Side-chain replacements in a minibinder against an enzyme related to lactoylglutathione lyase

The starting design is an 87-residue minibinder that lays its first helix across the target, an enzyme related to lactoylglutathione lyase. All structures and binding changes here are computed predictions, not measurements.

Target: MTRRSGSQRASGPPGDAALPASPAGKMAGMERVLGIGGYFLRAADPAALSAWYRDRLGLDADENGLWRQEAGPTVFATFESGTDYFGSRTQRTMLNFRVRDLDAMLAQLRARGADVAEETQDMEGVGRFGWVTDPEGNRIELWQPA

Starting design: DDELEELEEEITYMLLAIYRFFKGKGYKVEALNLEINGKEVRIYIFFNEDGEVWFAVVVRDGDEITLEFLDLEDFLEYIEELAEEEQ

The predicted pose of the binder on its target:
């Protein structure tokens, strides 16, 4: 098994925090987080925004707000405060949702009048990405994993 | 078999980290696939409006898979090395 990772005087190559760490199991007894247990949005109209996520993205939370996600990887990453990747510079976080079929999801969103970005990004071996903006201006990333 | 799958998954997550790093800085990303001397080579190109360019190169040769992250000069040298192996 051969693994090579080269970094050549580049300011800004993926940092140490982006690389997989050793399993945490050797640190038995230390508390750690287990996963994202919830995500909360400020909204001018919370009911309308929640309905949009349910109706447009299929986010099927029950009447108590519980959403049982499909298993799969979750990425946690930090970006410099000056990034435009979240669309608006006032947006401090961006949700990334896994989807089964990016083209079908984007077409469905467009057909229902959602603000879907024309750009998509294919990164063979990693997945495909697209973007939609919710009715209150939050940019959302959609990811079809490879 | 299990070791190769684990390595491929690890490379995928490293590529995700590289992708997010560059996209967060406003770079664009293109990818292409080649075959060089019987090896599968996938190249991810990260570039911006200022002409800065970086490469992530994944090479698969049977049960071996590697990832290199390179500037332009090192990328050109690396590709030349891959092409010379058949000598």
């Amino acid at each position: 098994m051969t693994r090579r990772s080269g970094s050549q005087r580049a300011s800004g190559p993926p940092g140490d925090a982006a690389l997989p760490a050793s399993p945490a199991g050797k640190m038995a007894g230390m508390e750690r987080v287990l996963g994202i247990g919830g995500y909360f949005l400020r909204a001018a109209d919370p009911a309308a925004l929640s309905a949009w996520y349910r109706d447009r993205l299929g986010l099927d939370a029950d009447e108590n707000g519980l959403w049982r996600q499909e298993a799969g990887p979750t990425v946690f990453a930090t970006f410099e405060s000056g990034t435009d990747y979240f669309g608006s510079r006032t947006q401090r976080t961006m949700l990334n949702f896994r989807v089964r079929d990016l083209d079908a999801m984007l077409a469905q969103l467009r057909a229902r009048g959602a603000d879907v970005a024309e750009e998509t990004q294919d990164m063979e071996g990693v997945g495909r990405f697209g973007w939609v903006t919710d009715p209150e201006g939050n940019r959302i990333e959609l990811w079809q994993p490879a | 078999d299990d070791e190769l799958e684990e390595l491929e998954e690890e490379i995928t997550y490293m590529l995700l980290a590289i992708y997010r790093f560059f996209k967060g800085k406003g770079y664009k990303v293109e990818a292409l696939n080649l075959e060089i001397n019987g090896k599968e080579v996938r190249i991810y190109i990260f570039f911006n409006e200022d002409g800065e360019v970086w490469f992530a190169v994944v090479v698969r040769d049977g049960d071996e898979i590697t990832l290199e992250f390179l500037d332009l000069e090192d990328f050109l040298e690396y590709i030349e090395e891959l092409a010379e192996e058949e000598q």

Along that helix, binder L16 rests on target V126, F129 and W143, binder Y19 lies against target Q121, M123 and F129, and binder R20 pairs with target E141. The binder's sheet reaches target M123 and E124. Each variant is made from the incumbent, the best design so far, and compared with it. Residues belong to the binder unless marked as the target's.

Problem: R20 touches target F79 and forms a salt bridge with target E141, while A31, in the first strand, has no steady contact. Is R20K+A31V likely to harm binding?

Solution: No, predicted binding improves greatly, and this variant becomes the incumbent. In a shifted pose, K20 keeps the salt bridge, hydrogen-bonds to target Y85 and meets target F129. V31 grazes target M123 and E124, and Y13 gains target W143. Lysine may fit this site better than the bulkier arginine, though neither replacement is tested alone.

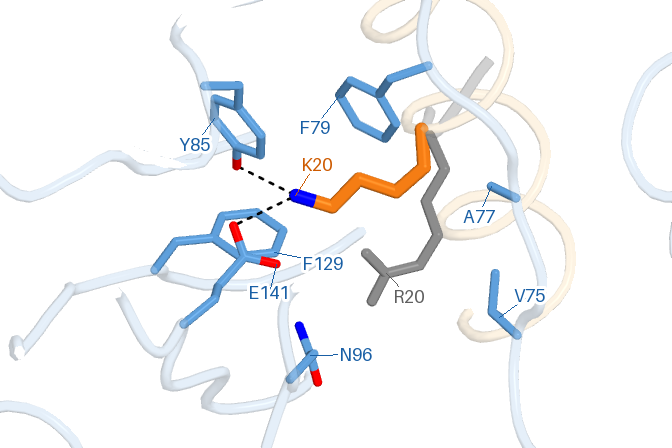
R20K, with the old side chain gray, the new one orange, and target residues including Y85, F129 and E141 blue. Here and below, any dashes link polar atoms that lie close in one sampled model; the text goes by what most predictions agree on, which may be fewer bonds.

Problem: K20 engages target Y85, F129 and E141, and loop residue D71 has no steady partner. Would dropping K20A+D71S from the panel mean missing a better binder?

Solution: No, predicted binding declines sharply. A20 touches only target F79, and S71 stays free. Losing the salt bridge and hydrogen bond is the likely cause.

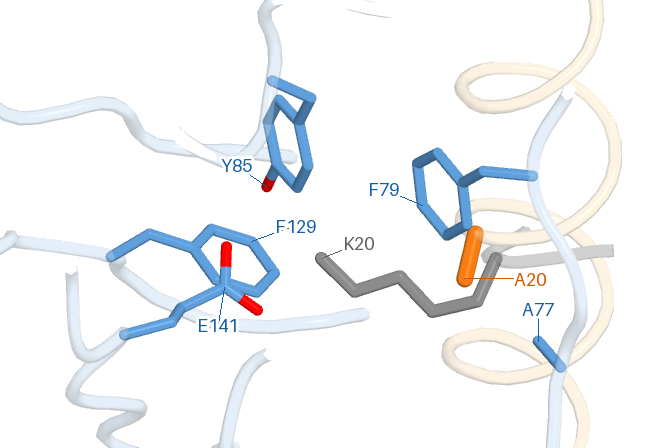
K20A near target F79, Y85 and E141.

Problem: K20 pairs with target E141, and its neighbor F21 rests on target P14. After K20Y+F21S, how well does this binder bind?

Solution: Probably far less well. The pose moves, Y20 hydrogen-bonds to target N96 and E141, and S21 only skims the stretch around target P14. Neutral tyrosine may be a poor substitute for a charge pair, though the lost F21 ring could also matter.

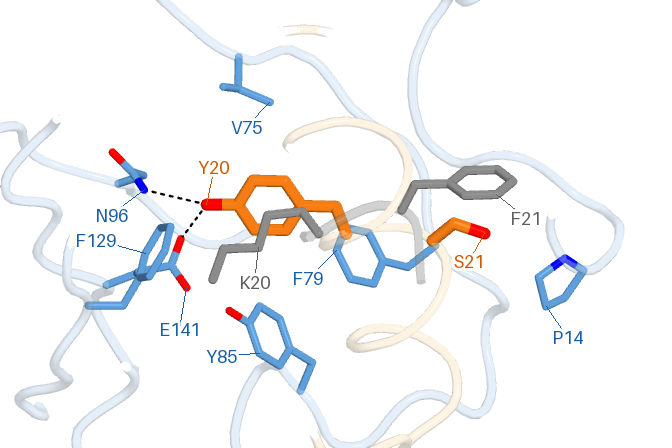
K20Y+F21S with target P14, N96 and E141.

Problem: Helix residue K23 lies on target F79 and Y85, and fourth-strand F69 on target Q8, G12, P13 and P14. How does K23Y+F69I compare with the incumbent?

Solution: It probably matches the incumbent, which stays. Y23 keeps both aromatic partners, suggesting that packing matters more than charge there. I69 makes a backbone hydrogen bond to target S11.

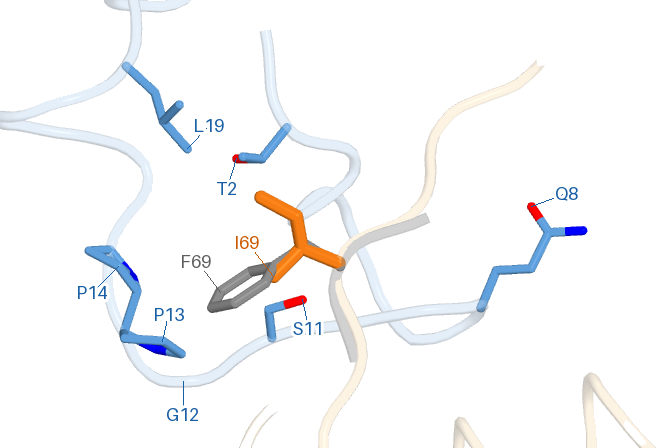
F69I beside target S11, P13 and P14.

Problem: G24 shares a backbone hydrogen bond with target E80, V31 grazes target M123 and E124, and third-strand W54 touches target S11 and G12. What does G24I+V31Y+W54H do to the interaction?

Solution: It is predicted to loosen it greatly. I24 meets target F79 and Y85, which K23 loses, and the backbone bond disappears. Y31 presses on target M123 and E124, while H54 hardly reaches the target. Added bulk at 24 or 31 may force the accompanying shift in pose.

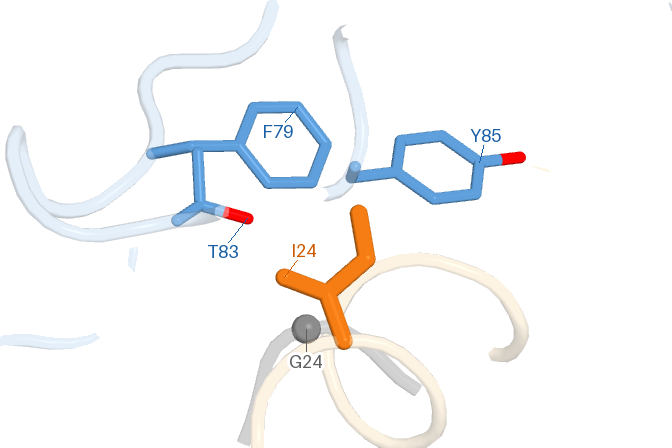
G24I near target F79 and Y85, with the old binder laid onto the new pose.

Problem: Helix residue T12 touches target V126, and fourth-strand L67 has no steady contact. What is the consequence of T12L+L67W for target engagement?

Solution: Probably no change. L12 adds target W143 and W67 brushes target S7, but the extra nonpolar surface brings no evident benefit.

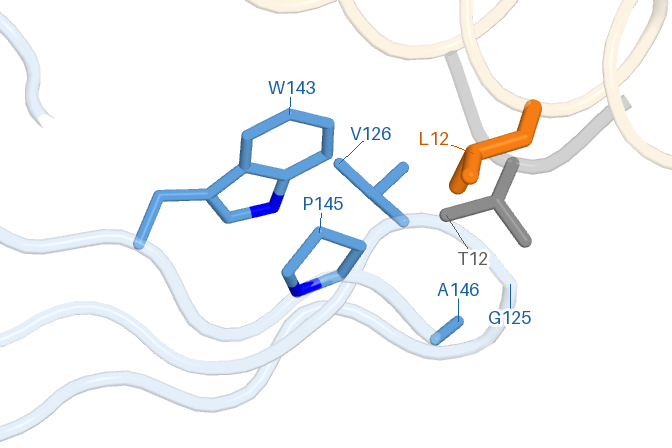
T12L near target V126 and W143.

Problem: Neither L67 nor second-helix E73 steadily contacts the target. Is L67Y+E73D likely to harm binding?

Solution: No, it is likely neutral. Both new residues remain off the interface, and F21 loses target P14 at no apparent cost.

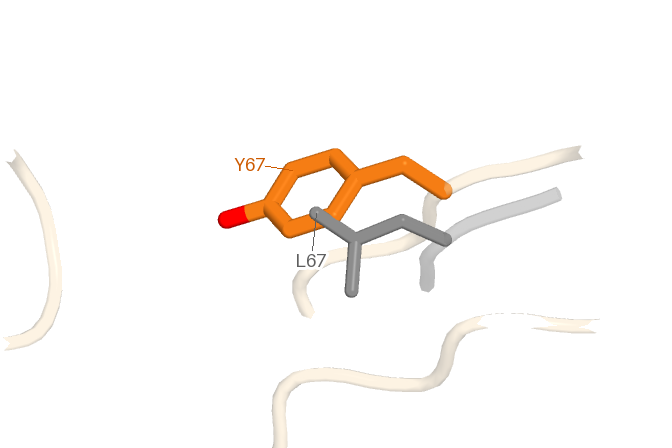
L67Y, with no target residue close enough to draw.

Problem: F21 rests on target P14, fourth-strand E68 grazes target R3, and loop residue E85 is free. Would dropping F21W+E68D+E85D mean missing a better binder?

Solution: No, it is expected to bind about the same. W21 keeps target P14, D68 hydrogen-bonds to the backbone of target R4, and D85 stays free. Each replacement preserves its chemical class, which may explain the tolerance.

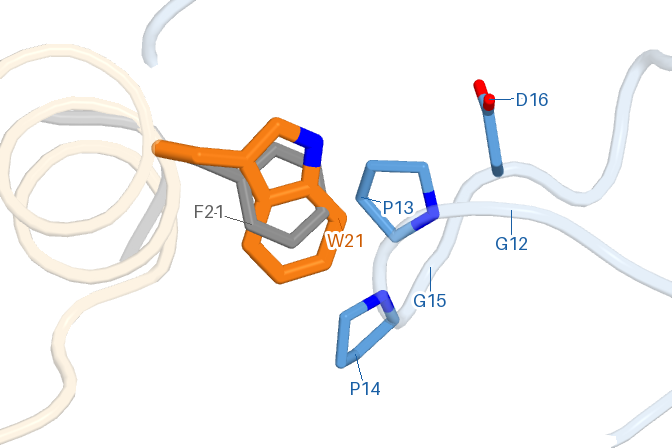
F21W beside target P13 and P14.

Problem: L16 nestles among target V75, V126, F129 and W143, while nearby M14 has no steady contact. After M14W+L16K, how well does this binder bind?

Solution: Probably much less well. K16 hydrogen-bonds to target N96 but loses target F129, and W14 finds no partner. One hydrogen bond probably cannot repay the cost of burying a charge in a nonpolar pocket.

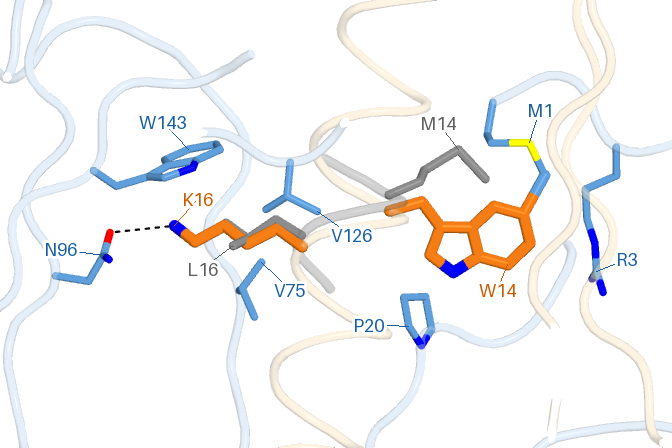
M14W+L16K with target V75, N96, V126 and W143.

Problem: First-strand N33 hydrogen-bonds to target E124, and E73 is off the interface. How does N33L+E73Y compare with the incumbent?

Solution: It probably performs about equally. L33 and V31 settle against target E124, R42 loses its salt bridge there, and Y73 stays free. New packing may offset the lost polar contacts.

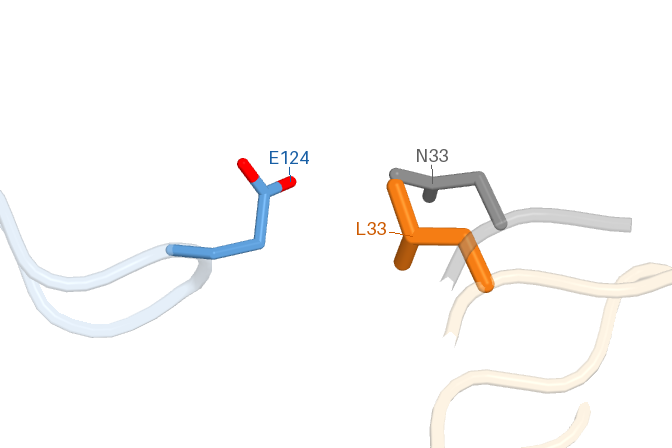
N33L beside target E124.

Problem: L7, early in the first helix, brushes target T2, and E73 has no partner. What does L7V+E73F do to the interaction?

Solution: Nothing notable is predicted, although the pose shifts. Neither new residue makes steady contact, so both positions appear peripheral.

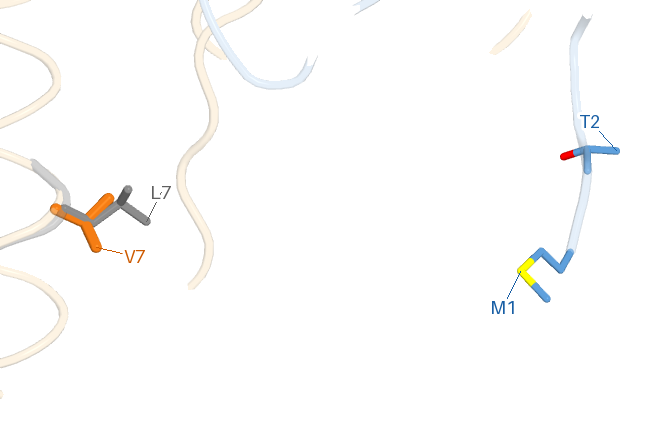
L7V near target M1 and T2.

Problem: Helix residue K25 forms a salt bridge with target E80, as second-strand R42 does with target E124. What does K25S+R42N mean for engagement?

Solution: Probably far weaker engagement. The binder cannot be placed reliably, so its new contacts are unknown. Removing two positive charges that face target glutamates is a plausible cause.

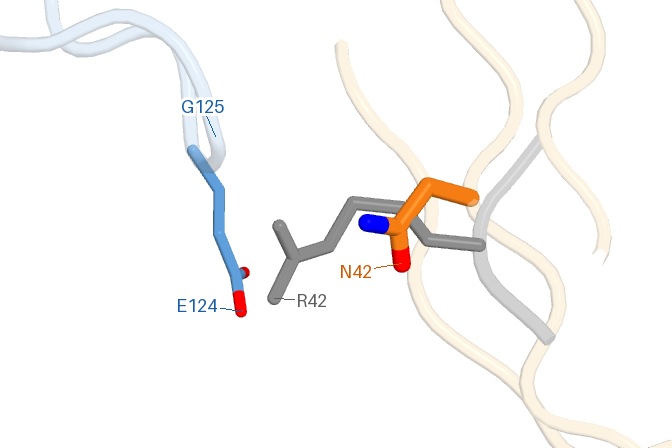
R42N with target E124 and G125.

Problem: L7 brushes target T2, M14 is free, and L16 fills the target's nonpolar pocket. Is L7I+M14G+L16K likely to harm binding?

Solution: Yes, it is likely harmful. The pose shifts, I7 and G14 make no steady contact, and K16 again trades target F129 for target N96. The buried charge remains suspect, and glycine may also destabilize the helix.

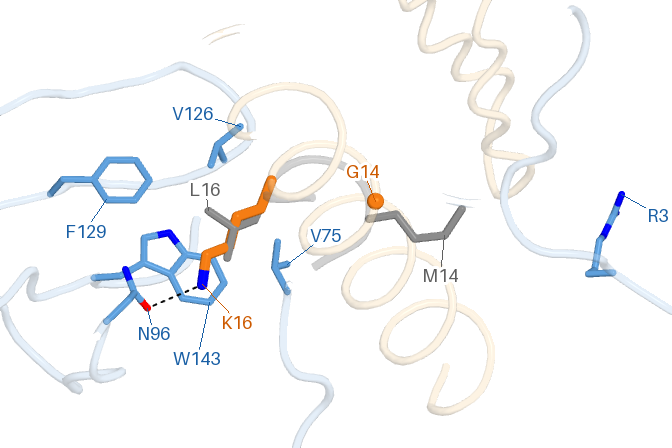
M14G+L16K with target N96, F129 and W143.

Problem: K20 bonds to target Y85 and E141, and F69 lies around target P13. Would dropping K20A+F69L mean missing a better binder?

Solution: No, computed binding falls steeply. In an altered pose, A20 only grazes target A77 and F79, and L69 meets target L19. A second large decline with K20A points to the missing lysine.

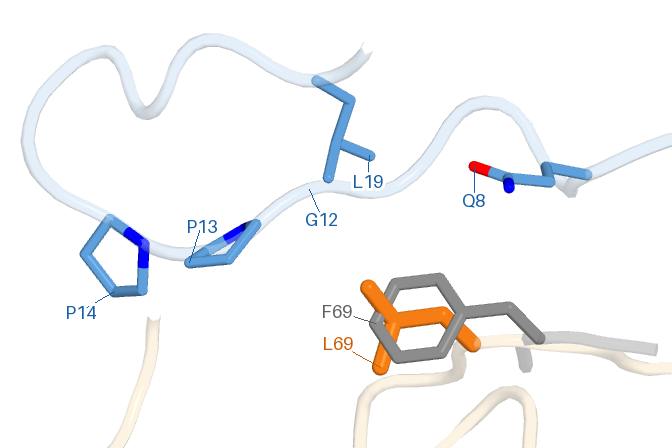
F69L near target P13, P14 and L19.

Problem: L7 lightly touches target T2, and G24 bonds backbone to backbone with target E80. After L7I+G24N, how well does this binder bind?

Solution: Probably less well. I7 is free, while N24 hydrogen-bonds to the backbone of target E80 and takes over target F79 from K23. As with isoleucine, a side chain here seems to crowd a close approach.

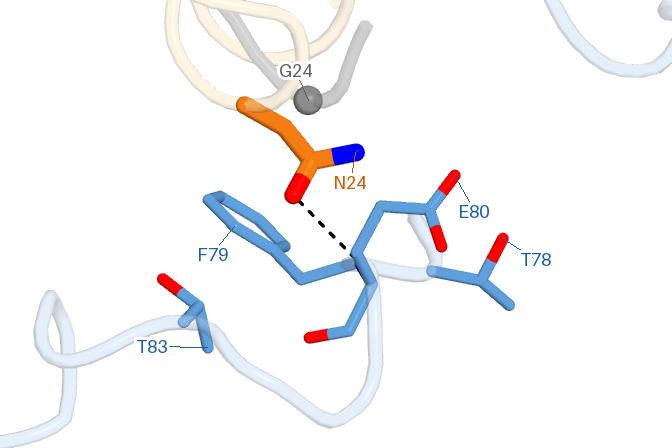
G24N beside target F79 and E80.

Problem: L16 occupies the pocket, and Y19 hydrogen-bonds to target Q121 while touching target M123 and F129. How does L16K+Y19F compare with the incumbent?

Solution: It probably underperforms. K16 again reaches target N96 and loses target F129, while F19 keeps its packing without the hydrogen bond. The lysine alone could explain the decline.

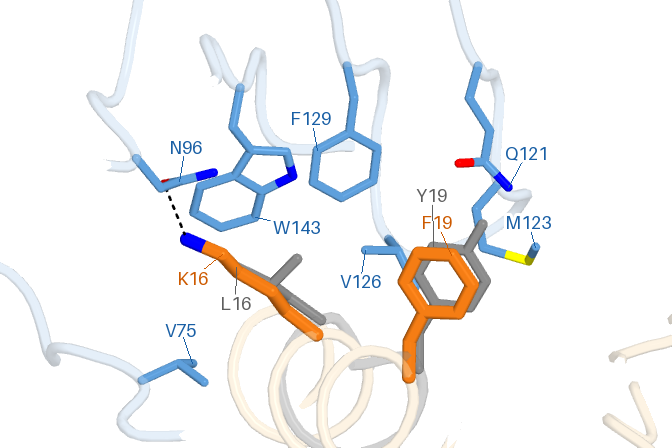
L16K+Y19F with target N96, Q121, M123 and F129.

Problem: Helix residue A17 touches target V75, Y19 bonds to target Q121, and E85 is free. What does A17V+Y19F+E85R do to the interaction?

Solution: It loosens the modelled interaction. V17 adds target P20, F19 touches target Q121 without bonding, R85 stays free, and K20 loses target F129. Either the missing hydroxyl or the bulkier valine could be responsible.

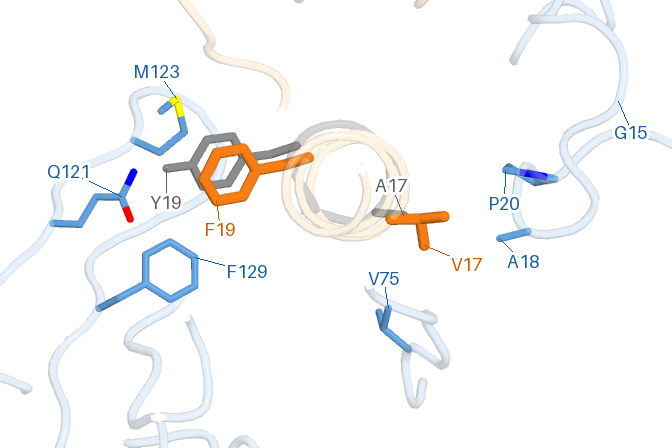
A17V+Y19F with target P20, V75 and Q121.

Problem: F69 touches target Q8, G12, P13 and P14, and second-helix Y78 has no steady contact. What is the consequence of F69L+Y78R for engagement?

Solution: Probably stronger engagement, and this variant becomes the incumbent. The pose shifts, L69 has no steady partner, and R78 sits near the like charge of target R9. These contacts do not explain the gain.

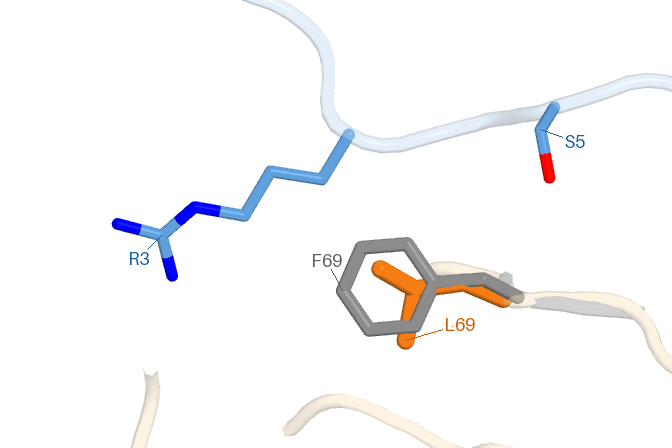
F69L with target R3 and S5, the old binder laid onto the new pose.

Problem: L16 fills the pocket, K25 now only grazes target E80, and L69 is free. Is L16M+K25R+L69F likely to harm binding?

Solution: No, it is likely beneficial, and all three replacements are kept. M16 retains leucine's partners, R25 hydrogen-bonds to target T78, including its backbone, and F69 makes no steady contact. Y19 also gains target V126. Methionine's flexibility or arginine's reach may help, but their effects are not separated.

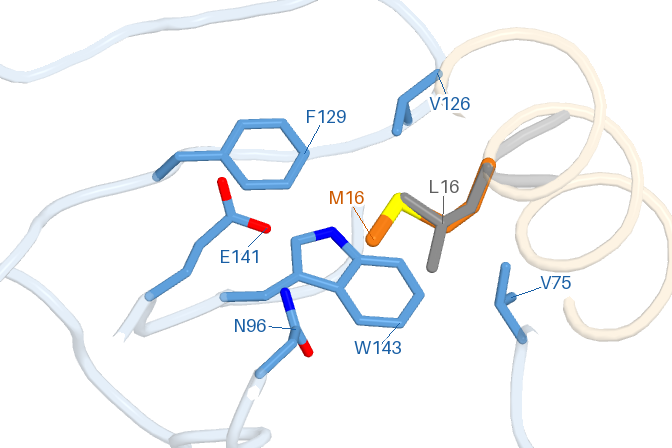
L16M among target V75, V126, F129 and W143.

This last incumbent is the best design overall. It carries L16M+R20K+K25R+A31V+Y78R and is predicted to bind far better than the start, with a confidently modelled interface.

Final design: DDELEELEEEITYMLMAIYKFFKGRGYKVEVLNLEINGKEVRIYIFFNEDGEVWFAVVVRDGDEITLEFLDLEDFLERIEELAEEEQ

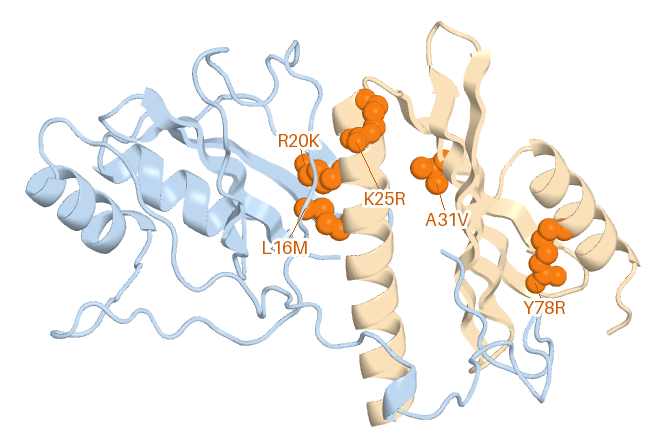
The final complex, with the target pale blue, the binder pale orange and side chains that differ from the start as orange spheres.

The predictions favor an interface carried by the first helix. Position 16 suits a nonpolar methionine or leucine against target V75, V126, F129 and W143. Position 20 suits lysine, which links target E141 and Y85. Less directly, they favor a small residue at 17, tyrosine at 19 to bond with target Q121, and glycine at 24 to approach target E80. Basic side chains at 25 and 42, facing target T78 and E124, also appear worth keeping, though they are only removed together.

Changes at 12, 23, 33, 67 and 73 appear tolerated, and contacts with the target's N-terminal stretch seem dispensable. The predictions argue against a charge at 16, an uncharged residue at 20 and added bulk at 24.